Side-chain swaps in a minibinder against NusG

The target is the transcription termination/antitermination protein NusG from Rhodobacterales.

Target sequence: MLNWYLVQLKPNGHRLAKANLERQGFKTFLPLQNVTKRSAHKFVDRNVPLFPGYMFVELDTSQNAWRKVNSTLGVARIVSLGGTPTPVPSAIVNEFISRCDDGGVLRPIQGLEVGQDVQVLRGPFADFVAKVEEISPDQRVWILIDLLGQSSRISVAEDAIALAS

Starting binder sequence: NEKKELKKQLYKVRQQKYQAKEIVNKVLDKLIKEAKKEGNEKALKNYEELKEFFENYLDDQFEEQEEEILEELEKLE

Folding the sequences together gives this model.
């Protein structure tokens, strides 16, 4: 029975671990993110691990497979949160895969724009659909929400909303 | 404009943070609800520990990225 697991990597070990795990026949997934860094007088894009120091590996639930992974060059250990290796639900890994391009880089979400419909994800207005009125660079978004037939302007955290539909 | 570009980078990092957290929470919240309904305490404990692991890790990772960009923006003030 195959399950996904997180492995903790040795410092700078992600390429080495990926290569050695795959050589042994294990399926791996190393999600990346595009970051932009300022270098002198220009900006440079790079793809770096989304989870620095970790990657996903699919393996069977046997002690033998766990030992093989734990002894792989570049791997520090399989993540074990409760005393034994902790399986990661495949739905998490599959959702990350579906959100990444062919190179494993997390695709950007289309940015929020004024006038877009959003759904509030938590707080006293959870599940309401509202319209973006103003976007602040401090992770705050002003939305117009319909309360009792009146439009109200409220401030929510950017991570407390998602694009509707 | 260097300031405008840094603000775009900050927004991008924050959206990547939201995306990663949304993926983990979407899946684990559903599984936690199911495990509670079924009375599966072992699975519930595993999912809750995994959720906490991801939340703590993602918050720490993205906070570092955000702080770097905010420091660069402050230098331009």
């Amino acid at each position: 029975m195959l399950n996904w697991y997180l492995v903790q990597l040795k410092p700078n070990g992600h390429r080495l671990a990926k290569a050695n795990l795959e050589r042994q026949g294990f399926k791996t997934f190393l999600p990346l993110q595009n970051v932009t860094k300022r270098s002198a007088h220009k900006f440079v894009d790079r793809n770096v691990p989304l989870f620095p120091g970790y990657m996903f590996v699919e393996l069977d639930t046997s002690q033998n497979a766990w030992r093989k992974v734990n002894s792989t060059l570049g791997v520090a250990r399989i993540v074990s949160l409760g005393g034994t290796p902790t399986p990661v639900p495949s739905a998490i890994v599959n959702e990350f895969i579906s959100r990444c391009d062919d190179g494993g880089v997390l695709r950007p979400i289309q940015g929020l724009e004024v006038g877009q419909d959003v759904q509030v994800l938590r707080g006293p207005f959870a599940d309401f659909v509202a319209k973006v009125e103003e976007i602040s660079p401090d992770q705050r978004v002003w939305i117009l929400i319909d309360l009792l037939g009146q439009s109200s302007r409220i401030s929510v955290a950017e991570d407390a909303i998602a694009l509707a539909s | 404009n260097e300031k405008k570009e840094l603000k775009k980078q900050l927004y991008k990092v924050r959206q990547q943070k939201y995306q990663a957290k949304e993926i983990v929470n979407k899946v684990l919240d559903k599984l936690i609800k199911e495990a509670k309904k079924e009375g599966n305490e072992k699975a519930l404990k595993n999912y809750e520990e995994l959720k906490e692991f991801f939340e703590n890790y993602l918050d720490d990772q993205f906070e570092e990225q955000e702080e770097e960009i905010l420091e660069e923006l402050e230098k331009l003030e």

All structures and outcomes here come from computation, and none is measured in an experiment.

With K12E, R14Q and F54W, the binder likely ranks far below the running best, here the starting design. In the first helix, K12 hydrogen-bonds to target N34, which glutamate only grazes, while Q14 picks up target P137. In the second helix, W54 keeps target L6, F51 and F56 and also reaches V88 and I92. Lost hydrogen bonds or crowding by tryptophan could be responsible.

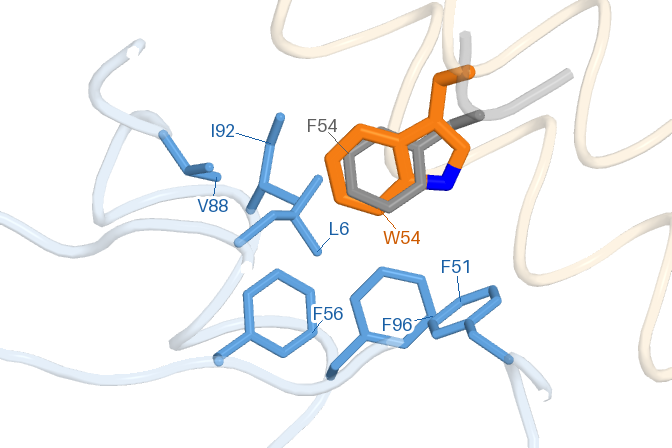
F54W near target L6, F51, F56, V88 and I92, with the old side chain gray, the new one orange and target residues blue. In every panel, a dashed line is a polar contact in that particular model; the text goes by what most predictions agree on, which may be fewer bonds.

It seems that E5I, Q61Y and Q65K together are inconsequential for predicted binding. I5 rests against target F43 as glutamate does. Y61 keeps target P52 and adds a hydrogen bond to Q33, but K65 brings its positive charge close to target K37, so gain and cost may cancel.

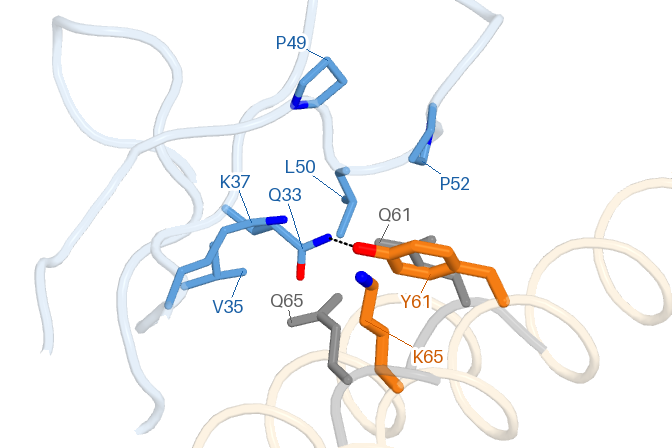
Q61Y and Q65K with target Q33, V35, K37 and P52.

In silico, K12S, F53I and E66Q should sharply lower affinity for the target. Serine gives up the hydrogen bonds to target N34. F53 lies against target L6, Y54 and L81, whereas the smaller isoleucine only brushes V79. Position 66 makes no lasting contact in either form, so the first two swaps are the likelier causes.

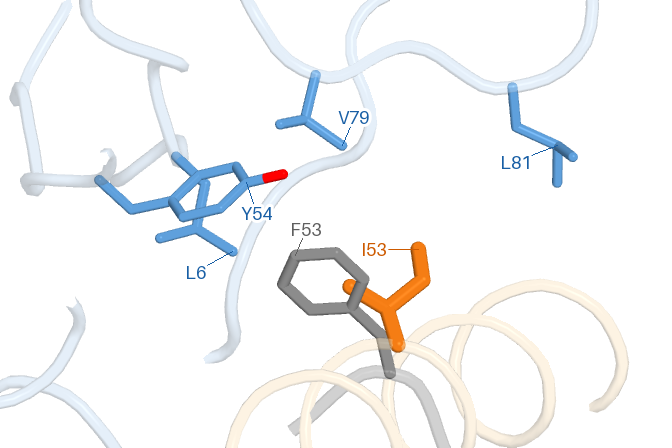
F53I with target L6, Y54, V79 and L81.

The variant with Q16N, L50S and E68D may well bind as tightly as the running best. N16 hydrogen-bonds to target Q33 in place of the N34 backbone, S50 keeps target P89 but loses V88, and D68 drops the salt bridge to target K37. Binder K12 gains bonds to target T36 and D45, which may compensate.

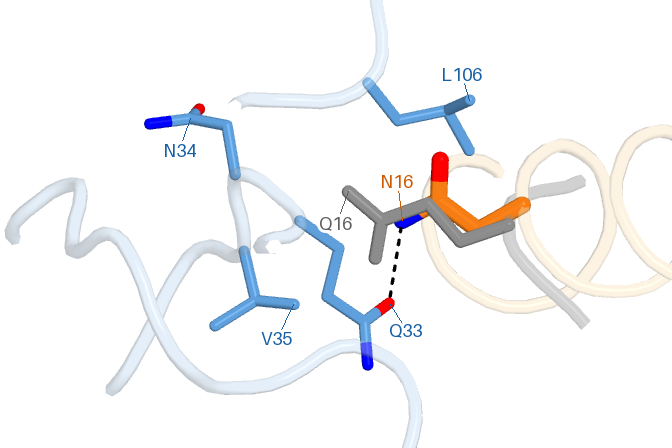
Q16N with target Q33, N34, V35 and L106.

Introduce Q61K and the result is a predicted improvement in binding. Lysine preserves glutamine's contact with target P52 and adds hydrogen bonds to Q33 and the L50 backbone. Binder Q16 and Q65 also gain bonds to target Q33. A long chain ending in a hydrogen-bond donor appears to suit this site, and Q61K enters the running best.

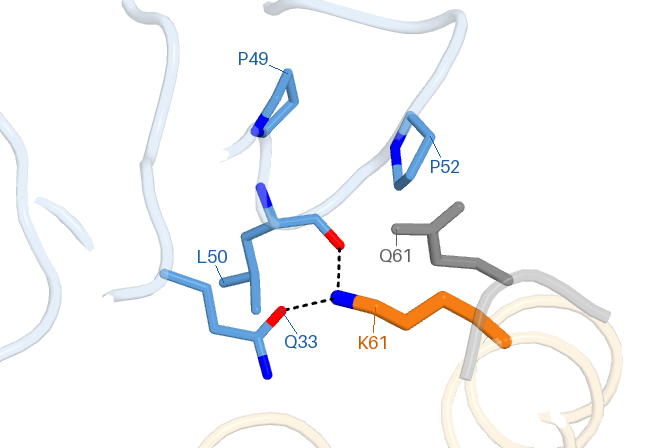
Q61K with target Q33, P49, L50 and P52.

With L58S, the binder likely ranks far below the running best. Leucine, in the second helix, sits against target F51, and serine loses that contact. The binder settles into a different position, with its E2 leaving target R38 and F43. This hydrophobic contact probably helps seat the whole binder.

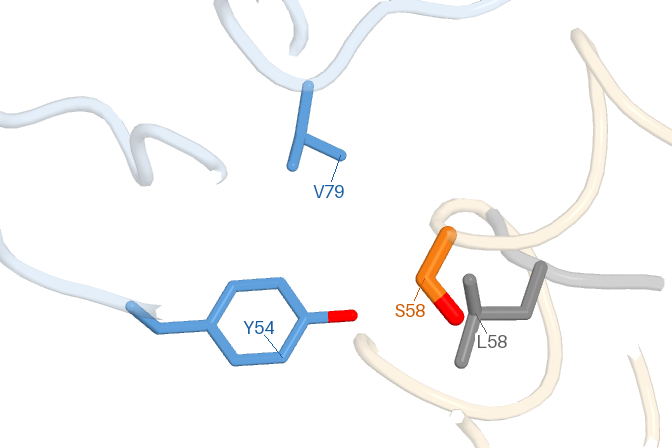
L58S with target Y54 and V79, the old binder overlaid on the new pose.

It seems that E5R, A20R and E49K together are strongly unfavorable to predicted binding. The original residues touch target F43, F96 and L81, respectively. None of the replacements holds a contact, and the binder moves on the target. A20R is a plausible cause, since it puts a long, charged chain where a methyl group meets an aromatic ring, but it is not tested alone.

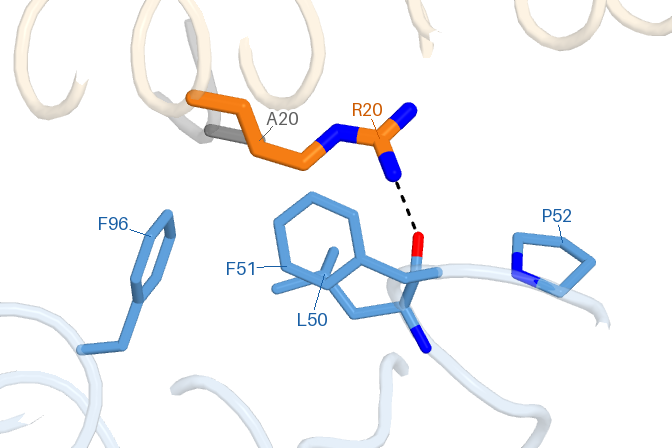
A20R with target L50, F51, P52 and F96.

In silico, R14L, V27I and Y57I should raise affinity for the target. Position 14 stays off the interface, and I27 keeps valine's contacts with target A91 and I92. I57 retains target F51 and Y54 but gives up tyrosine's contact and hydrogen bond with P52. Nearby, binder F53 gains target V79 and binder F54 gains V88, suggesting a closer hydrophobic fit. No swap can be credited separately, and all three are carried forward.

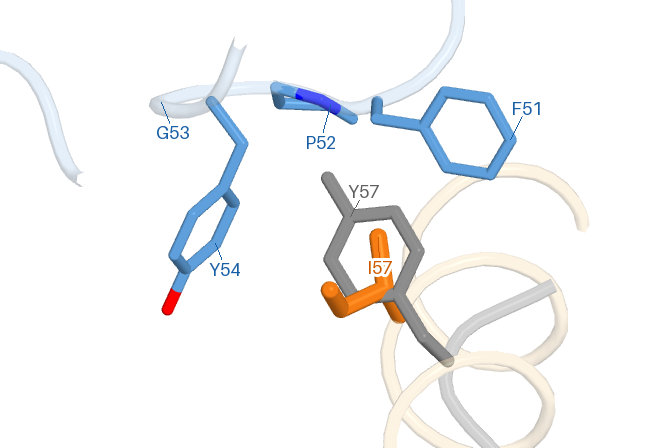
Y57I with target F51, P52, G53 and Y54.

Taken alone, the E49R variant may well bind as tightly as the running best. Arginine lies against target L81 just as glutamate does. The contact probably uses the carbon portion of either chain, making the charge unimportant.

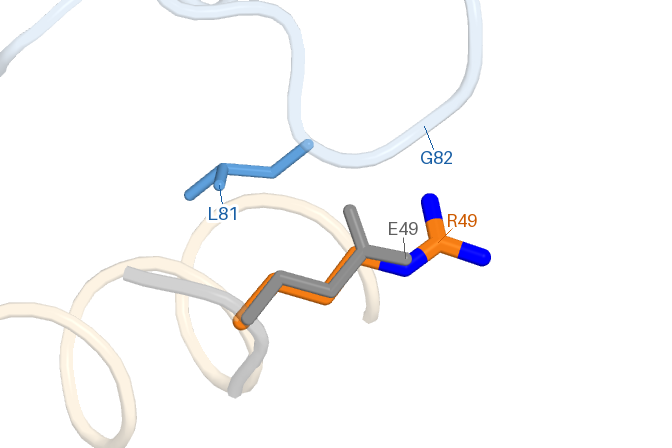
E49R with target L81 and G82.

Introduce E5I, Y11K and N46M and the models show no shift in binding. I5 again keeps target F43, and K11 reaches target D159 where tyrosine has no lasting contact in the running best. M46 trades a hydrogen bond to the target P87 backbone for packing against T86 and P87. These exchanges appear minor or offsetting.

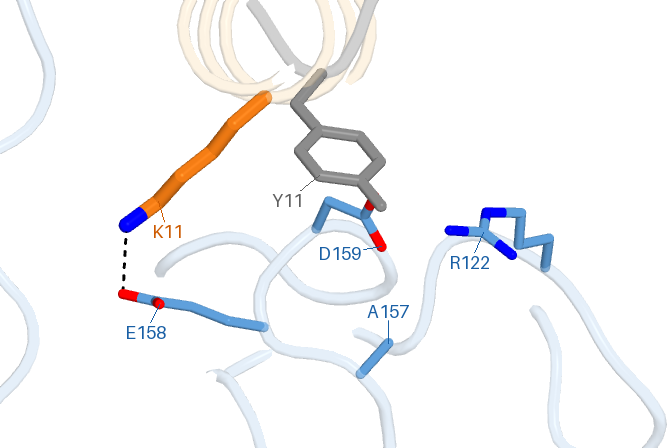
Y11K with target R122, A157, E158 and D159.

With E5S, the binder likely ranks alongside the running best. Serine still touches target F43, as glutamate and isoleucine do, so this spot near the start of the first helix seems to need no particular chemistry.

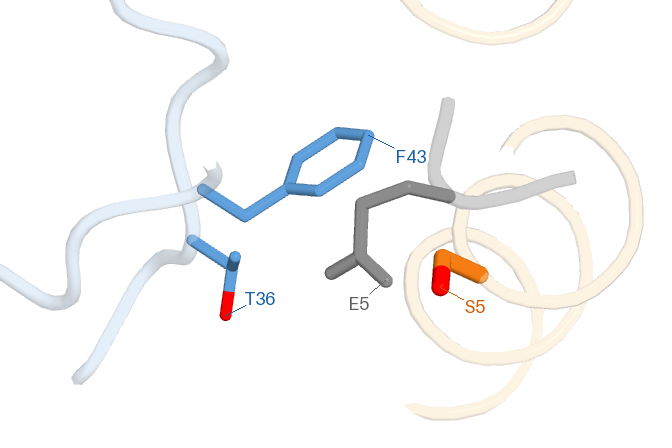
E5S with target T36 and F43.

It seems that K61G, placed in the running best, is unfavorable to predicted binding. Lysine here hydrogen-bonds to target Q33 and the P49 backbone and lies along L50 and P52. Glycine retains only a faint contact with P52, and binder Q65 also loses its bond to target Q33. The result supports a role for the lysine side chain, although glycine may also loosen the helix.

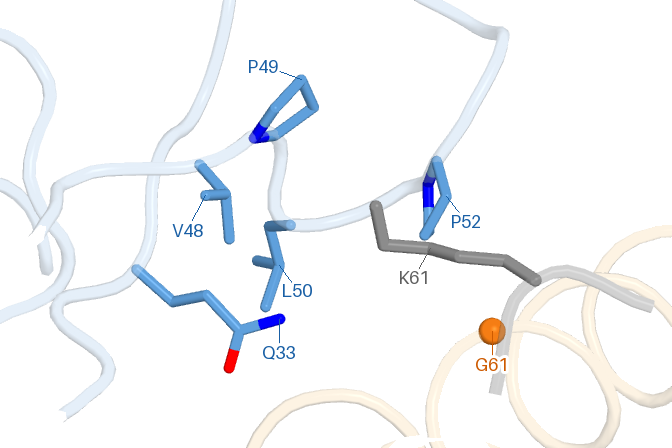
K61G with target Q33, P49, L50 and P52.

In silico, L6I, Q19L and E72F should lower affinity for the target. I6 keeps target F43. L19 touches target R99 and I109 but loses L106 and cannot make glutamine's hydrogen bond to the R107 backbone. F72 replaces a salt bridge to target R38 with simple packing. Binder Q16 also loses its bond to the target N34 backbone, so the combined polar losses may explain the decline.

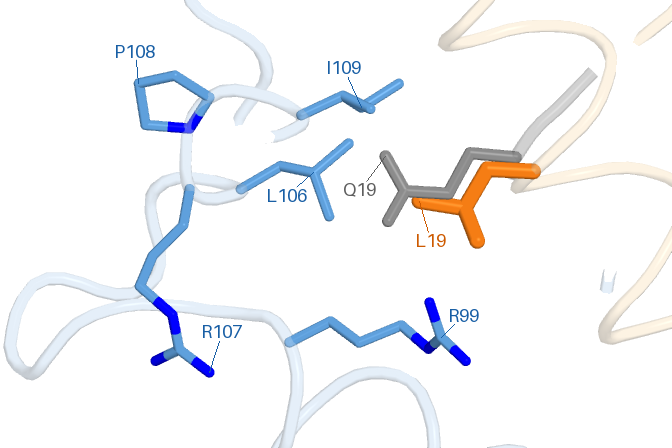
Q19L with target R99, L106, R107 and I109.

Taken alone, the Q15K variant may well bind as tightly as the running best. Lysine keeps glutamine's contact with target I109 and adds a salt bridge to E158, while binder Q19 loses its bond to the target R107 backbone. The changes may balance, or an exposed salt bridge may simply be worth little.

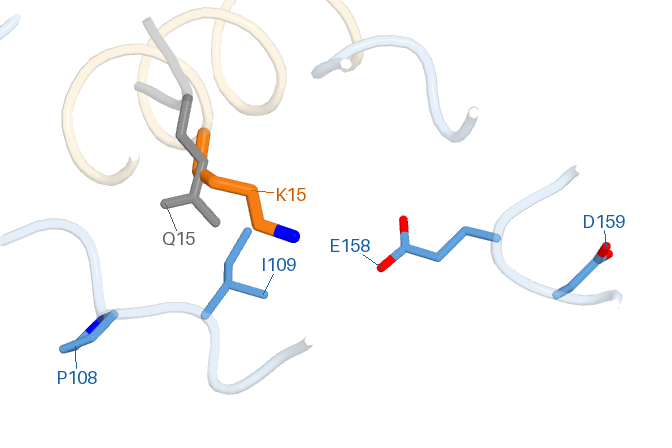
Q15K with target I109, E158 and D159.

Introduce Y18V, L50M and I57W and a decline in binding is predicted. Position 18 is out of contact either way. M50 keeps target V88 and P89 but loses leucine's contacts with L81 and T86. W57 adds target P52 to F51 and Y54, yet binder F54 loses target V88. Since serine at 50 is tolerated in an earlier combination, the bulk of tryptophan is a reasonable but unproven suspect.

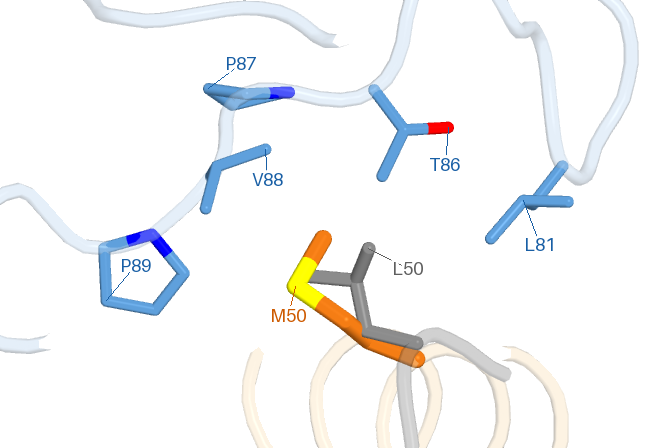
L50M with target L81, T86, V88 and P89.

With K8N, E22S and E49S, the binder likely ranks level with the running best. N8 gains a hydrogen bond to the target V114 backbone, S22 loses the salt bridge to target R99, and S49 still touches target L81. The salt bridge appears dispensable, at least alongside the new bond.

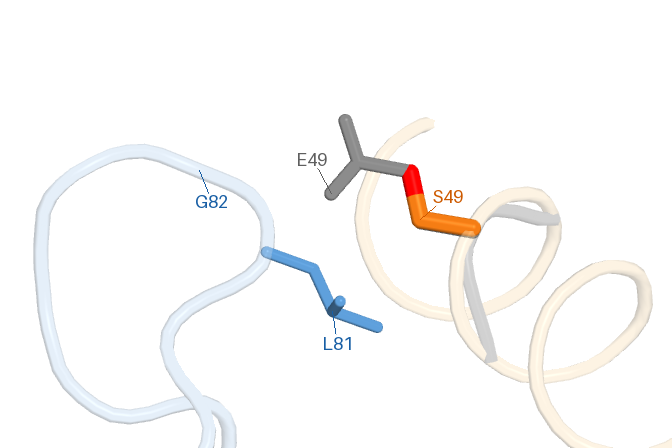
E49S with target L81 and G82.

It seems that N46K is inconsequential for predicted binding. Asparagine hydrogen-bonds to the target P87 backbone, whereas lysine finds no stable partner. As methionine is also tolerated here, that bond probably contributes little.

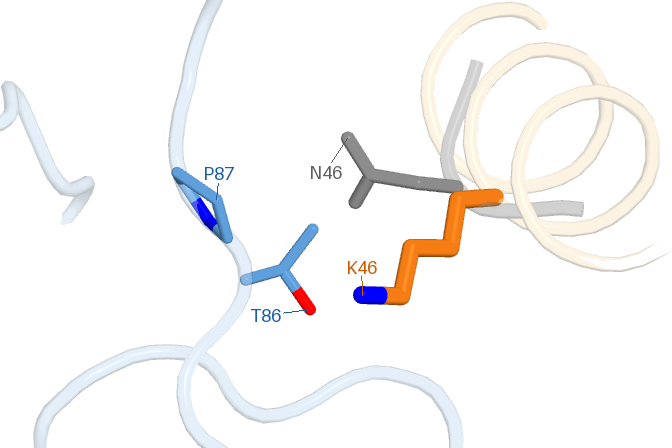
N46K with target T86 and P87.

The best design overall carries R14L, V27I, Y57I and Q61K. It is predicted to bind better than the starting design, and its interface is modelled with confidence.

Final binder sequence: NEKKELKKQLYKVLQQKYQAKEIVNKILDKLIKEAKKEGNEKALKNYEELKEFFENILDDKFEEQEEEILEELEKLE

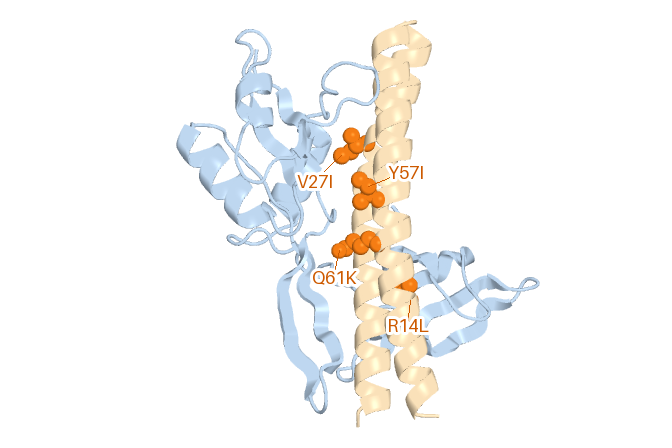
The final complex, with the target pale blue, the binder pale orange and side chains that differ from the start as orange spheres.

The predictions favor a binder that covers the target's hydrophobic surface with well-fitted side chains. On the second helix, this means leucine at 58 against target F51, phenylalanines at 53 and 54 against the patch around target L6, and isoleucine at 57. On the first helix, it means a small residue at 20 against target F96 and an aliphatic one at 27 against A91 and I92. Around this core, the models favor hydrogen-bond donors: lysine at 61 for target Q33 and the nearby backbone, lysine at 12 for N34, and glutamine at 19 near L106 and R107. The evidence is firmest for positions 58 and 61, which are changed singly.

Binder positions 5, 46 and 49 tolerate varied side chains, and an added salt bridge from 15 brings no predicted gain. The predictions argue against serine at 58 and glycine at 61. Less certainly, because the swaps come in combination, they also disfavor a smaller residue at 53, arginine at 20, tryptophan at 54 or 57, and the loss of polar contacts at 12, 19 and 72.